# Editing a minibinder against a Parcubacteria GspH domain protein

The target is a general secretion pathway GspH domain-containing protein from the Parcubacteria group.

Target sequence: MYVSWSQTAHHGTAVTAVVDLIQKAERNALASVEGTDWILEQTSANSVTLRNSSSTISETIMLPNDATMDWNSKTSYIFSTPRGLTDETGSITIQTAEKATDIVIRSNGTLDVSSTAL

Starting binder sequence: MEEYKRRLERLLSRLKELQDRLEEAIRSGASSEEIANIESMISGLRKMISPVEKKIRKLEAAA

Predicted starting complex, target first:
Amino acid sequence: MYVSWSQTAHHGTAVTAVVDLIQKAERNALASVEGTDWILEQTSANSVTLRNSSSTISETIMLPNDATMDWNSKTSYIFSTPRGLTDETGSITIQTAEKATDIVIRSNGTLDVSSTAL
Amino acid sequence: MEEYKRRLERLLSRLKELQDRLEEAIRSGASSEEIANIESMISGLRKMISPVEKKIRKLEAAA
């Protein structure tokens, strides 16, 4: 099976990667992995890092070059053990040339995802 | 049209916030790594603004 390596934006892939990492942060905190809180943070215009609060474990994902993010005045989300919830509702916008997707991370643990064509 | 204009306004406001954050980081002697991260985010926001401006112009031209 051929996977396209075109320069065209892979918007859905970028959104899925960020949503998956958010859900991993929630799951790690809920399960008290390492016995710590877990922090999701923006580490560049197109990168996100998930780490535990003591920084002994970290994972960074890179979005495609044509995808960028706006974290809407937040630089990080802390998911507290053992409930696996963040302290404030916030949003992350992922944008490519053709589409913008808003991911709302609610303090009750739910994610709302919506997209707008550009 | 109004949706895109609101998105543009939000992006411009965020750009201003990051520019202010960059100025403060430089003034306070923040690490070169922190400054580079803020500069990366500013560059990213400019990339987000251009397509929204283009969409607005396209819609206004069609009106």

All structures and binding changes described here are computational predictions, not experimental observations.

## Contacts near target Ala45 and Thr116

Round 1 changes binder Ser40 to Leu and Lys55 to Ala, both in helix 2. Ser40 hydrogen-bonds to the backbone of target Ala45, and Lys55 rests against target Leu118. This variant is predicted to be a weaker binder than the running best, here the starting design. It has no reliable placement, but losing the hydroxyl or shortening the lysine could each be responsible.

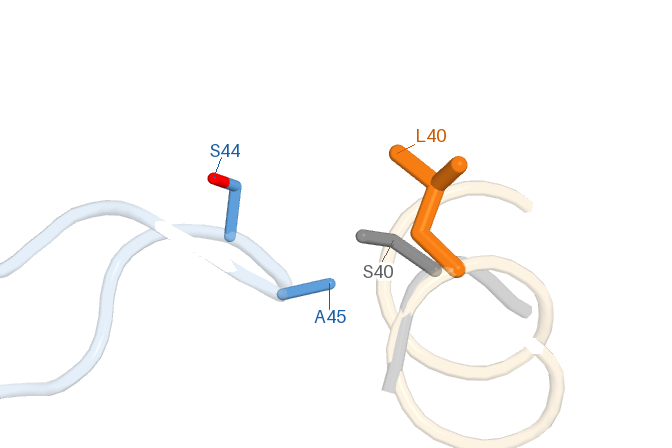
Ser40 to Leu near target Ser44 and Ala45, with the old side chain gray, the new one orange and target residues blue. Only one of the repeated predictions is pictured each time, with dashes for its possible hydrogen bonds; the description keeps to bonds found in a majority of the models.

Round 2 changes binder Glu3 to Gln and Lys47 to Glu. Glu3, in helix 1, hydrogen-bonds to target Thr116, while Lys47, in helix 2, grazes target Thr68 and Gln95. Given these edits, the variant is expected to fall short of the running best. Its pose is uncertain, though an acid at 47 may be unwelcome near target Asp66.

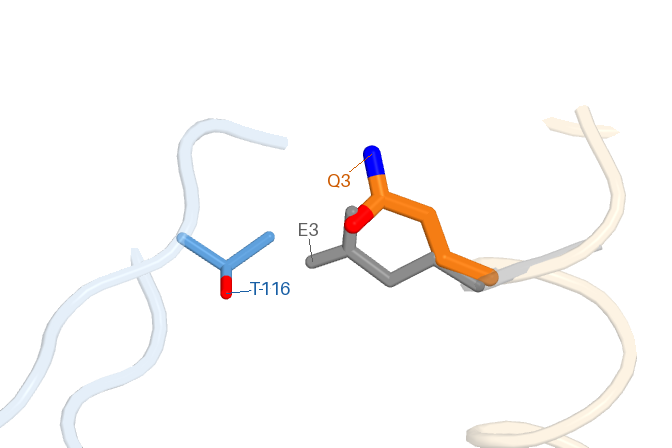
Glu3 to Gln, overlaid on the earlier pose, with target Thr116.

Round 3 changes binder Arg7 to Tyr and Pro51 to Asn. Arg7 forms a salt bridge with target Asp102 and a hydrogen bond with Thr116, and Pro51 skims target Gln95, Ala97 and Leu118. With these edits, predicted affinity rises sharply, and both are carried forward. Tyr7 lies against target Thr93 and Ala100, and both new residues hydrogen-bond to target Gln95. Binder Arg10 takes over the Asp102 salt bridge and bonds to target Asn72 and Thr93, while binder Glu3 loses its hydrogen bond. Removing proline may also steady helix 2, but the two edits cannot be credited separately.

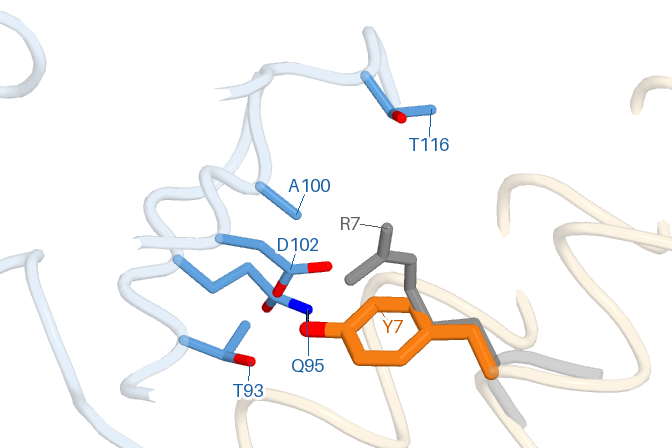
Arg7 to Tyr, with target Thr93, Gln95, Ala100, Asp102 and Thr116.

Round 4 changes binder Tyr7 to Arg and Ser40 to Asp. Tyr7 contacts target Thr93, Gln95 and Ala100, while Ser40 touches target Ser44 and bonds to the Ala45 backbone. Under this variant, interaction with the target is predicted to be disfavoured. Arg7 regains Asp102, but binder Arg10 loses that partner and Thr93. Asp40 keeps the backbone bond without touching Ser44, and binder Met41 leaves target Gln42. A charge may sit less comfortably at 40 than a small hydroxyl.

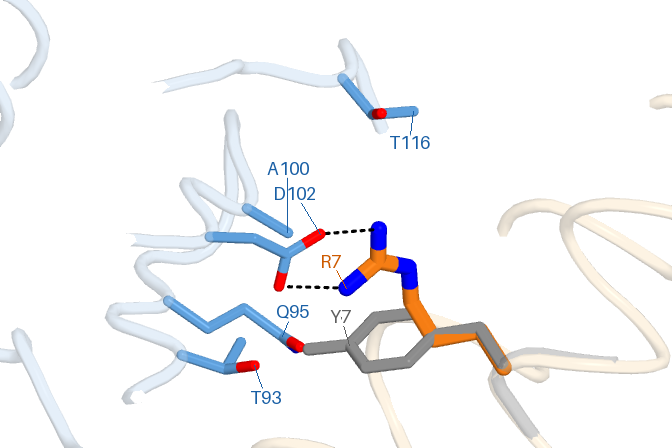
Tyr7 to Arg, with target Thr93, Gln95, Ala100 and Asp102.

## The strand surface and its borders

Round 5 changes binder Arg14 to Tyr and Met48 to Ser. Arg14 lies along target Asp70, Asn72 and Ser73, forming a salt bridge with Asp70. Met48 spreads over target Thr68, Met69, Asp70, Thr93 and Gln95, with a backbone hydrogen bond to Gln95. The variant is predicted to be a much weaker binder than the running best. No dependable pose emerges, but serine is probably too short to cover the methionine's patch, and tyrosine cannot supply the salt bridge.

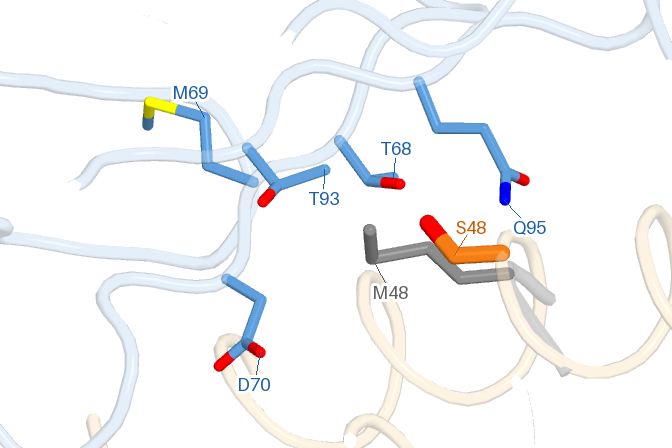
Met48 to Ser, overlaid on the earlier pose, with target Thr68, Met69, Asp70, Thr93 and Gln95.

Round 6 changes binder Tyr7 to Trp and Lys47 to Met. Tyr7 lies on target Thr93 and Ala100 and hydrogen-bonds to Gln95, while Lys47 brushes target Asn65 and Gln95. Given these edits, the variant is expected to fall far short of the running best. Its placement is unresolved. Tryptophan's bulk and missing hydroxyl may matter, as may the charge lost at 47.

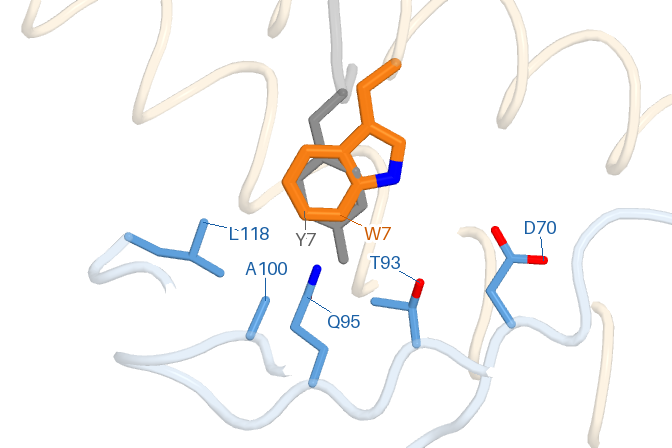
Tyr7 to Trp, with target Thr93, Gln95 and Ala100.

Round 7 changes binder Glu17 to Arg and Met48 to Phe. Glu17 hydrogen-bonds to target Ser73, and Met48 covers the target strands around Met69 and Gln95. With these edits, modelled affinity falls steeply. The complex is too uncertain to show why, but a rigid ring may not follow the surface as methionine does, and the charge reversal at 17 could add to the cost.

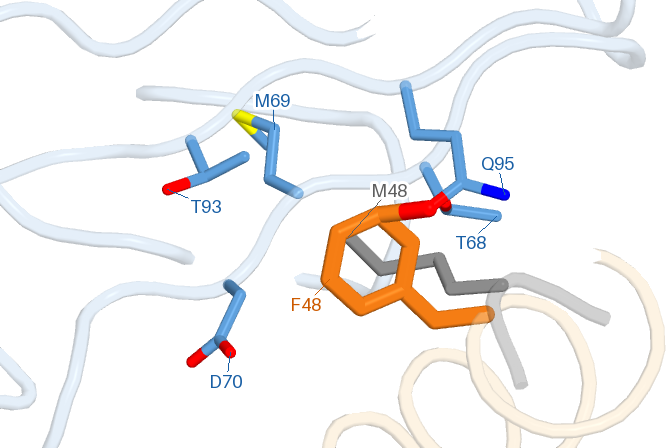
Met48 to Phe, with target Thr68, Met69, Asp70, Thr93 and Gln95.

Round 8 changes binder Arg21 to His and Lys47 to Asn. Arg21 lightly touches target Thr75, as Lys47 does target Asn65 and Gln95. Under this variant, the computed interaction is disfavoured. His21 finds no lasting partner, and Asn47 only grazes Gln95. Such small contact changes explain little, although the loss of positive charge could matter against an acidic target.

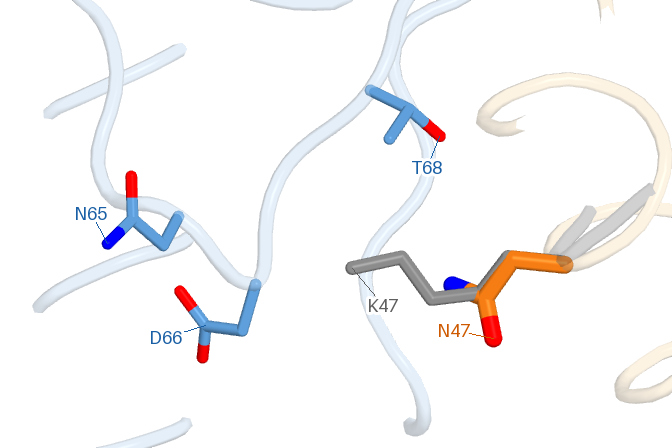
Lys47 to Asn, with target Asn65, Asp66 and Thr68.

Round 9 changes binder Ser40 to Val and Met41 to Gly. Ser40 meets target Ser44 and the Ala45 backbone, and Met41 rests on target Gln42 and Ser44. The variant is predicted to be a far weaker binder than the running best. It lacks a trustworthy pose. Valine has no hydroxyl to offer, while glycine removes a side chain and may loosen the helix.

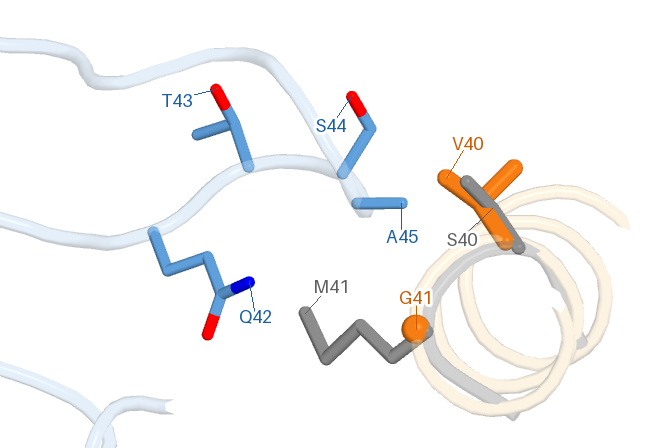
Ser40 to Val and Met41 to Gly, overlaid on the earlier pose, with target Gln42, Thr43, Ser44 and Ala45.

## Helix 1 and the first half of helix 2

Round 10 changes binder Tyr7 to Arg and Arg14 to Ser. Tyr7 contacts target Thr93, Gln95 and Ala100, while Arg14 pairs with target Asp70 and reaches Asn72 and Ser73. Given these edits, the variant is expected to surpass the running best, and both are kept. Arg7 touches target Ala100, pairs with Asp102 and hydrogen-bonds to Thr116. Ser14 hydrogen-bonds to Asp70, and binder Arg10 loses its bonds to the target. Since Arg7 also appears in round 4, the difference probably lies in having serine at 14, keeping it at 40, or both.

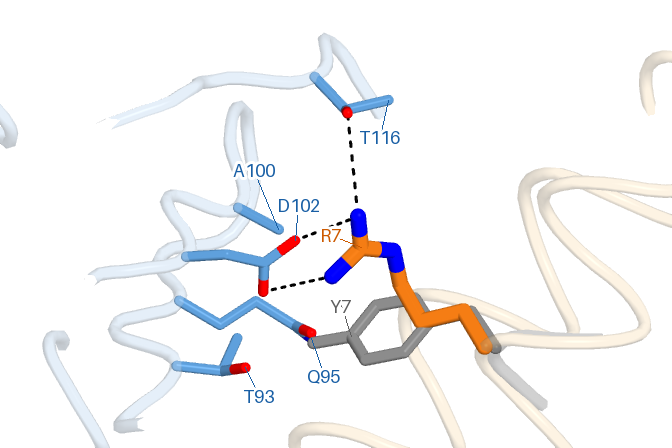
Tyr7 to Arg, with target Ala100, Asp102 and Thr116.

Round 11 changes binder Ser14 to Arg and Gly44 to Leu. Ser14 bonds to target Asp70, and Gly44 just meets target Ala45 and Thr68. With these edits, predicted affinity falls sharply. No convincing pose results. Earlier designs accommodate Arg14, so suspicion falls mainly on leucine crowding a close approach between helix and target.

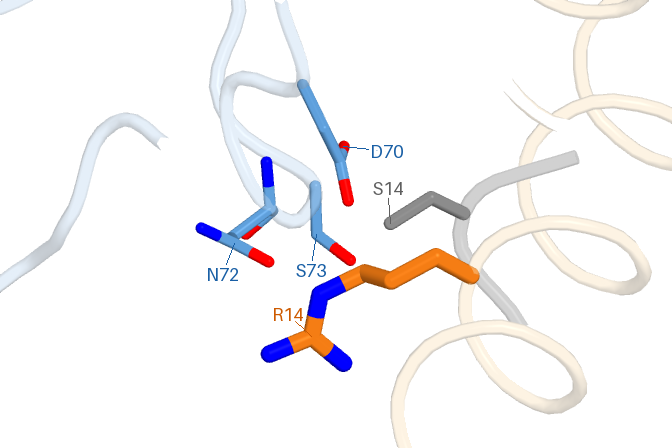
Ser14 to Arg, with target Asp70, Asn72 and Ser73.

Round 12 changes binder Arg21 to Leu and Ser40 to Ile. Arg21 now rests against target Thr75, and Ser40 still contacts target Ser44 and the Ala45 backbone. Under this variant, interaction is predicted to be strongly disfavoured. The binder's position is undetermined, but the result fits a preference for a small hydrogen-bonding residue at 40. Losing Arg21 may also contribute.

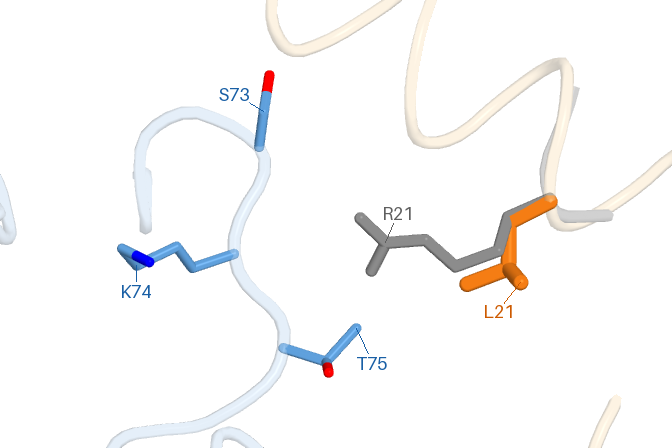
Arg21 to Leu, overlaid on the earlier pose, with target Ser73, Lys74 and Thr75.

Round 13 changes binder Arg7 to Val and Asn37 to Arg. Arg7 engages target Ala100, Asp102 and Thr116, while Asn37 lies against target Thr43 and hydrogen-bonds to its backbone. The variant is predicted to be a much weaker binder than the running best. Its contacts cannot be read reliably. Valine lacks the reach and polarity of arginine or tyrosine, and arginine may be too long for the backbone contact at 37.

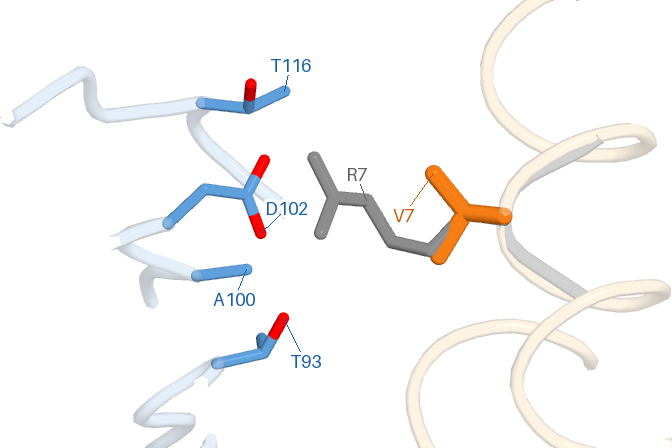
Arg7 to Val, overlaid on the earlier pose, with target Ala100, Asp102 and Thr116.

## The rim and the two helical faces

Round 14 changes binder Leu12 to Lys and Lys54 to Arg. Neither original residue contacts the target consistently. Given these edits, the variant is expected to surpass the running best, and both are carried forward. Lys12 stays out of contact, Arg54 hydrogen-bonds to the backbone of target Ala97, and binder Glu17 regains its bond to target Ser73. Arginine's longer reach plausibly secures this loop, though Lys12 could help indirectly.

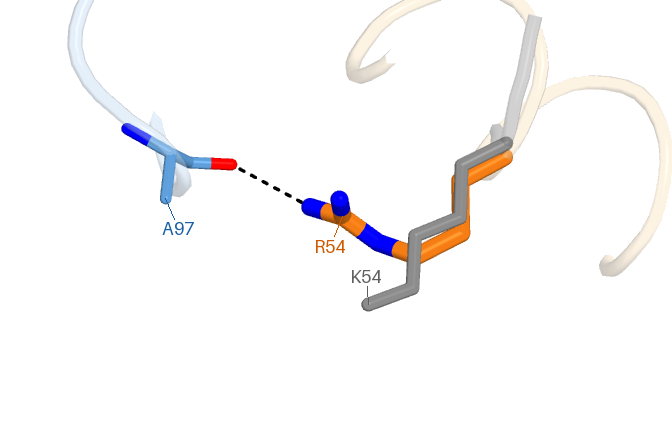
Lys54 to Arg, with target Ala97.

Round 15 changes binder Lys47 to Ala and Met48 to Leu. Lys47 skims target Asn65 and Gln95, and Met48 spans the patch from target Thr68 to Asp70 across to Thr93 and Gln95. With these edits, computed affinity falls steeply. The pose is unreliable. Leucine's shorter, branched chain suggests that hydrophobicity alone may not suffice at 48, but every variant lacking Lys47 also fares worse.

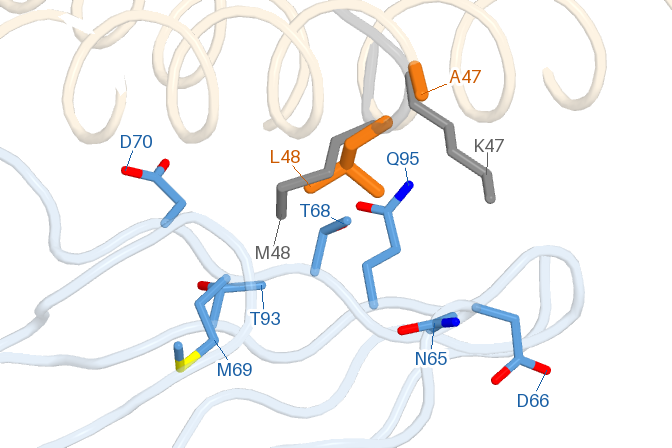
Met48 to Leu and Lys47 to Ala, overlaid on the earlier pose, with target Asn65, Thr68, Met69, Asp70 and Gln95.

Round 16 changes binder Leu18 to Val and Ile42 to Val. Neither original residue has a persistent target contact. Under this variant, interaction is predicted to be favoured, and both edits are kept. The valines also stay clear of the target, but binder Asn37 now touches target Ser44, and binder Asn51 meets target Ala97. The smaller side chains may let the helices settle differently, an indirect explanation at best.

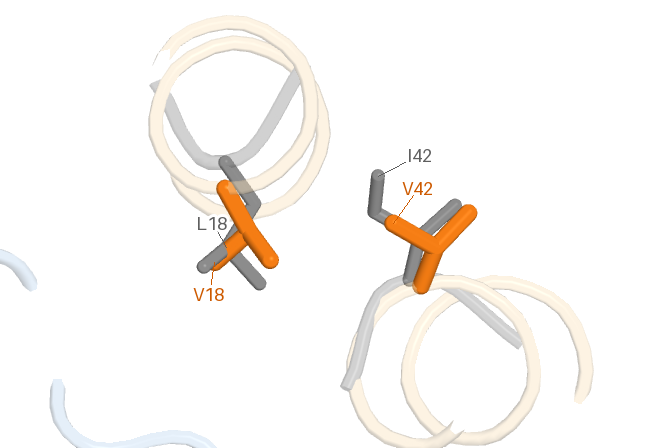
Leu18 to Val and Ile42 to Val, with no target residue close enough to draw.

Round 17 changes binder Tyr4 to Phe and Ser14 to Asn. Tyr4 rests on target Thr116 and Leu118 and hydrogen-bonds to the Ala117 backbone, while Ser14 bonds to target Asp70. The variant is predicted to bind about as well as the running best, which stays in place. Phe4 retains only Leu118, and binder Glu17 no longer rests against target Ser73. Asn14 lies against Asp70 and bonds to both it and target Asn72, so gains and losses may cancel.

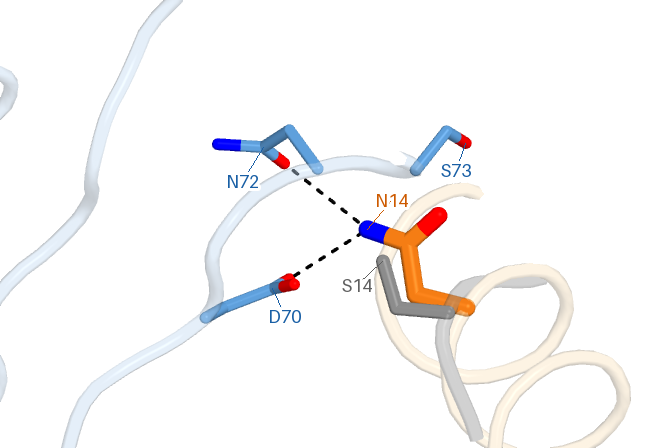
Ser14 to Asn, with target Asp70, Asn72 and Ser73.

Round 18 changes binder Arg7 to Lys and Ser14 to Ile. Arg7 forms a salt bridge with target Asp102, and Ser14 hydrogen-bonds to target Asp70. Given these edits, the variant is expected to fall far short of the running best. No settled pose is found. Lysine keeps the charge but has less reach, and isoleucine puts a nonpolar group beside a carboxylate, so either could be at fault.

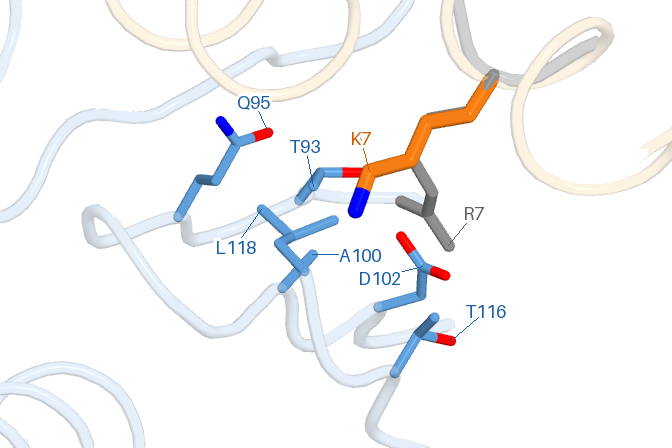
Arg7 to Lys, overlaid on the earlier pose, with target Ala100, Asp102 and Thr116.

## The whole interface

The best design overall comes from round 16. It carries Leu12 to Lys, Arg14 to Ser, Leu18 to Val, Ile42 to Val, Pro51 to Asn and Lys54 to Arg. It is predicted to bind far better than the starting design, with a confidently modelled interface.

Final binder sequence: MEEYKRRLERLKSSLKEVQDRLEEAIRSGASSEEIANIESMVSGLRKMISNVERKIRKLEAAA

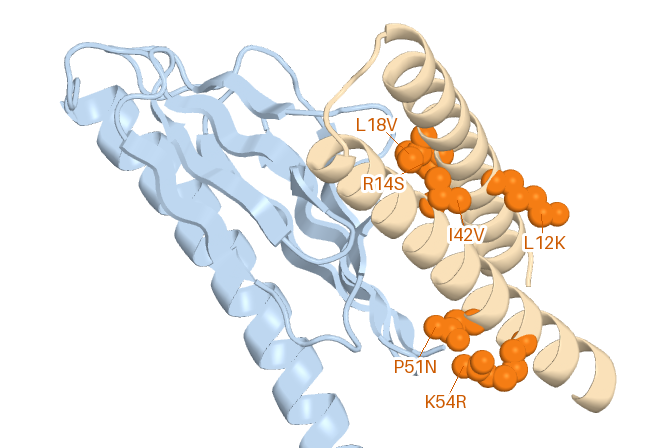
The final complex, with the target pale blue, the binder pale orange and side chains that differ from the start as orange spheres.

Because every round pairs two edits, preferences at single positions remain inferences. On helix 2, the predictions favour a long, flexible Met48 across the target strands around Met69 and Gln95, with binder Leu45 against target Asp70. They favour binder Asn37, Ser40 and Met41 along target Gln42 to Ala45, where compact polar side chains reach the backbone. Binder Asn51 and Arg54 suit the target's Ala97 loop, and binder Lys55 meets target Leu118.

On helix 1, they favour an aromatic residue at 4 against target Leu118, Arg7 toward target Asp102 (tyrosine is an alternative), and a small polar residue at 14, serine or asparagine, toward target Asp70. Binder Leu11 also rests on Asp70, while binder Glu17 and Arg21 meet target Ser73 and Thr75. Away from the target, the predictions favour valines at 18 and 42 together.

The predictions argue against replacing binder Met48, putting hydrophobic or acidic residues at 40, adding bulk at 44, or using valine, tryptophan or lysine at 7. They also discourage hydrophobic residues at 14 and the removal of Arg21 or Lys47, however marginal those contacts look.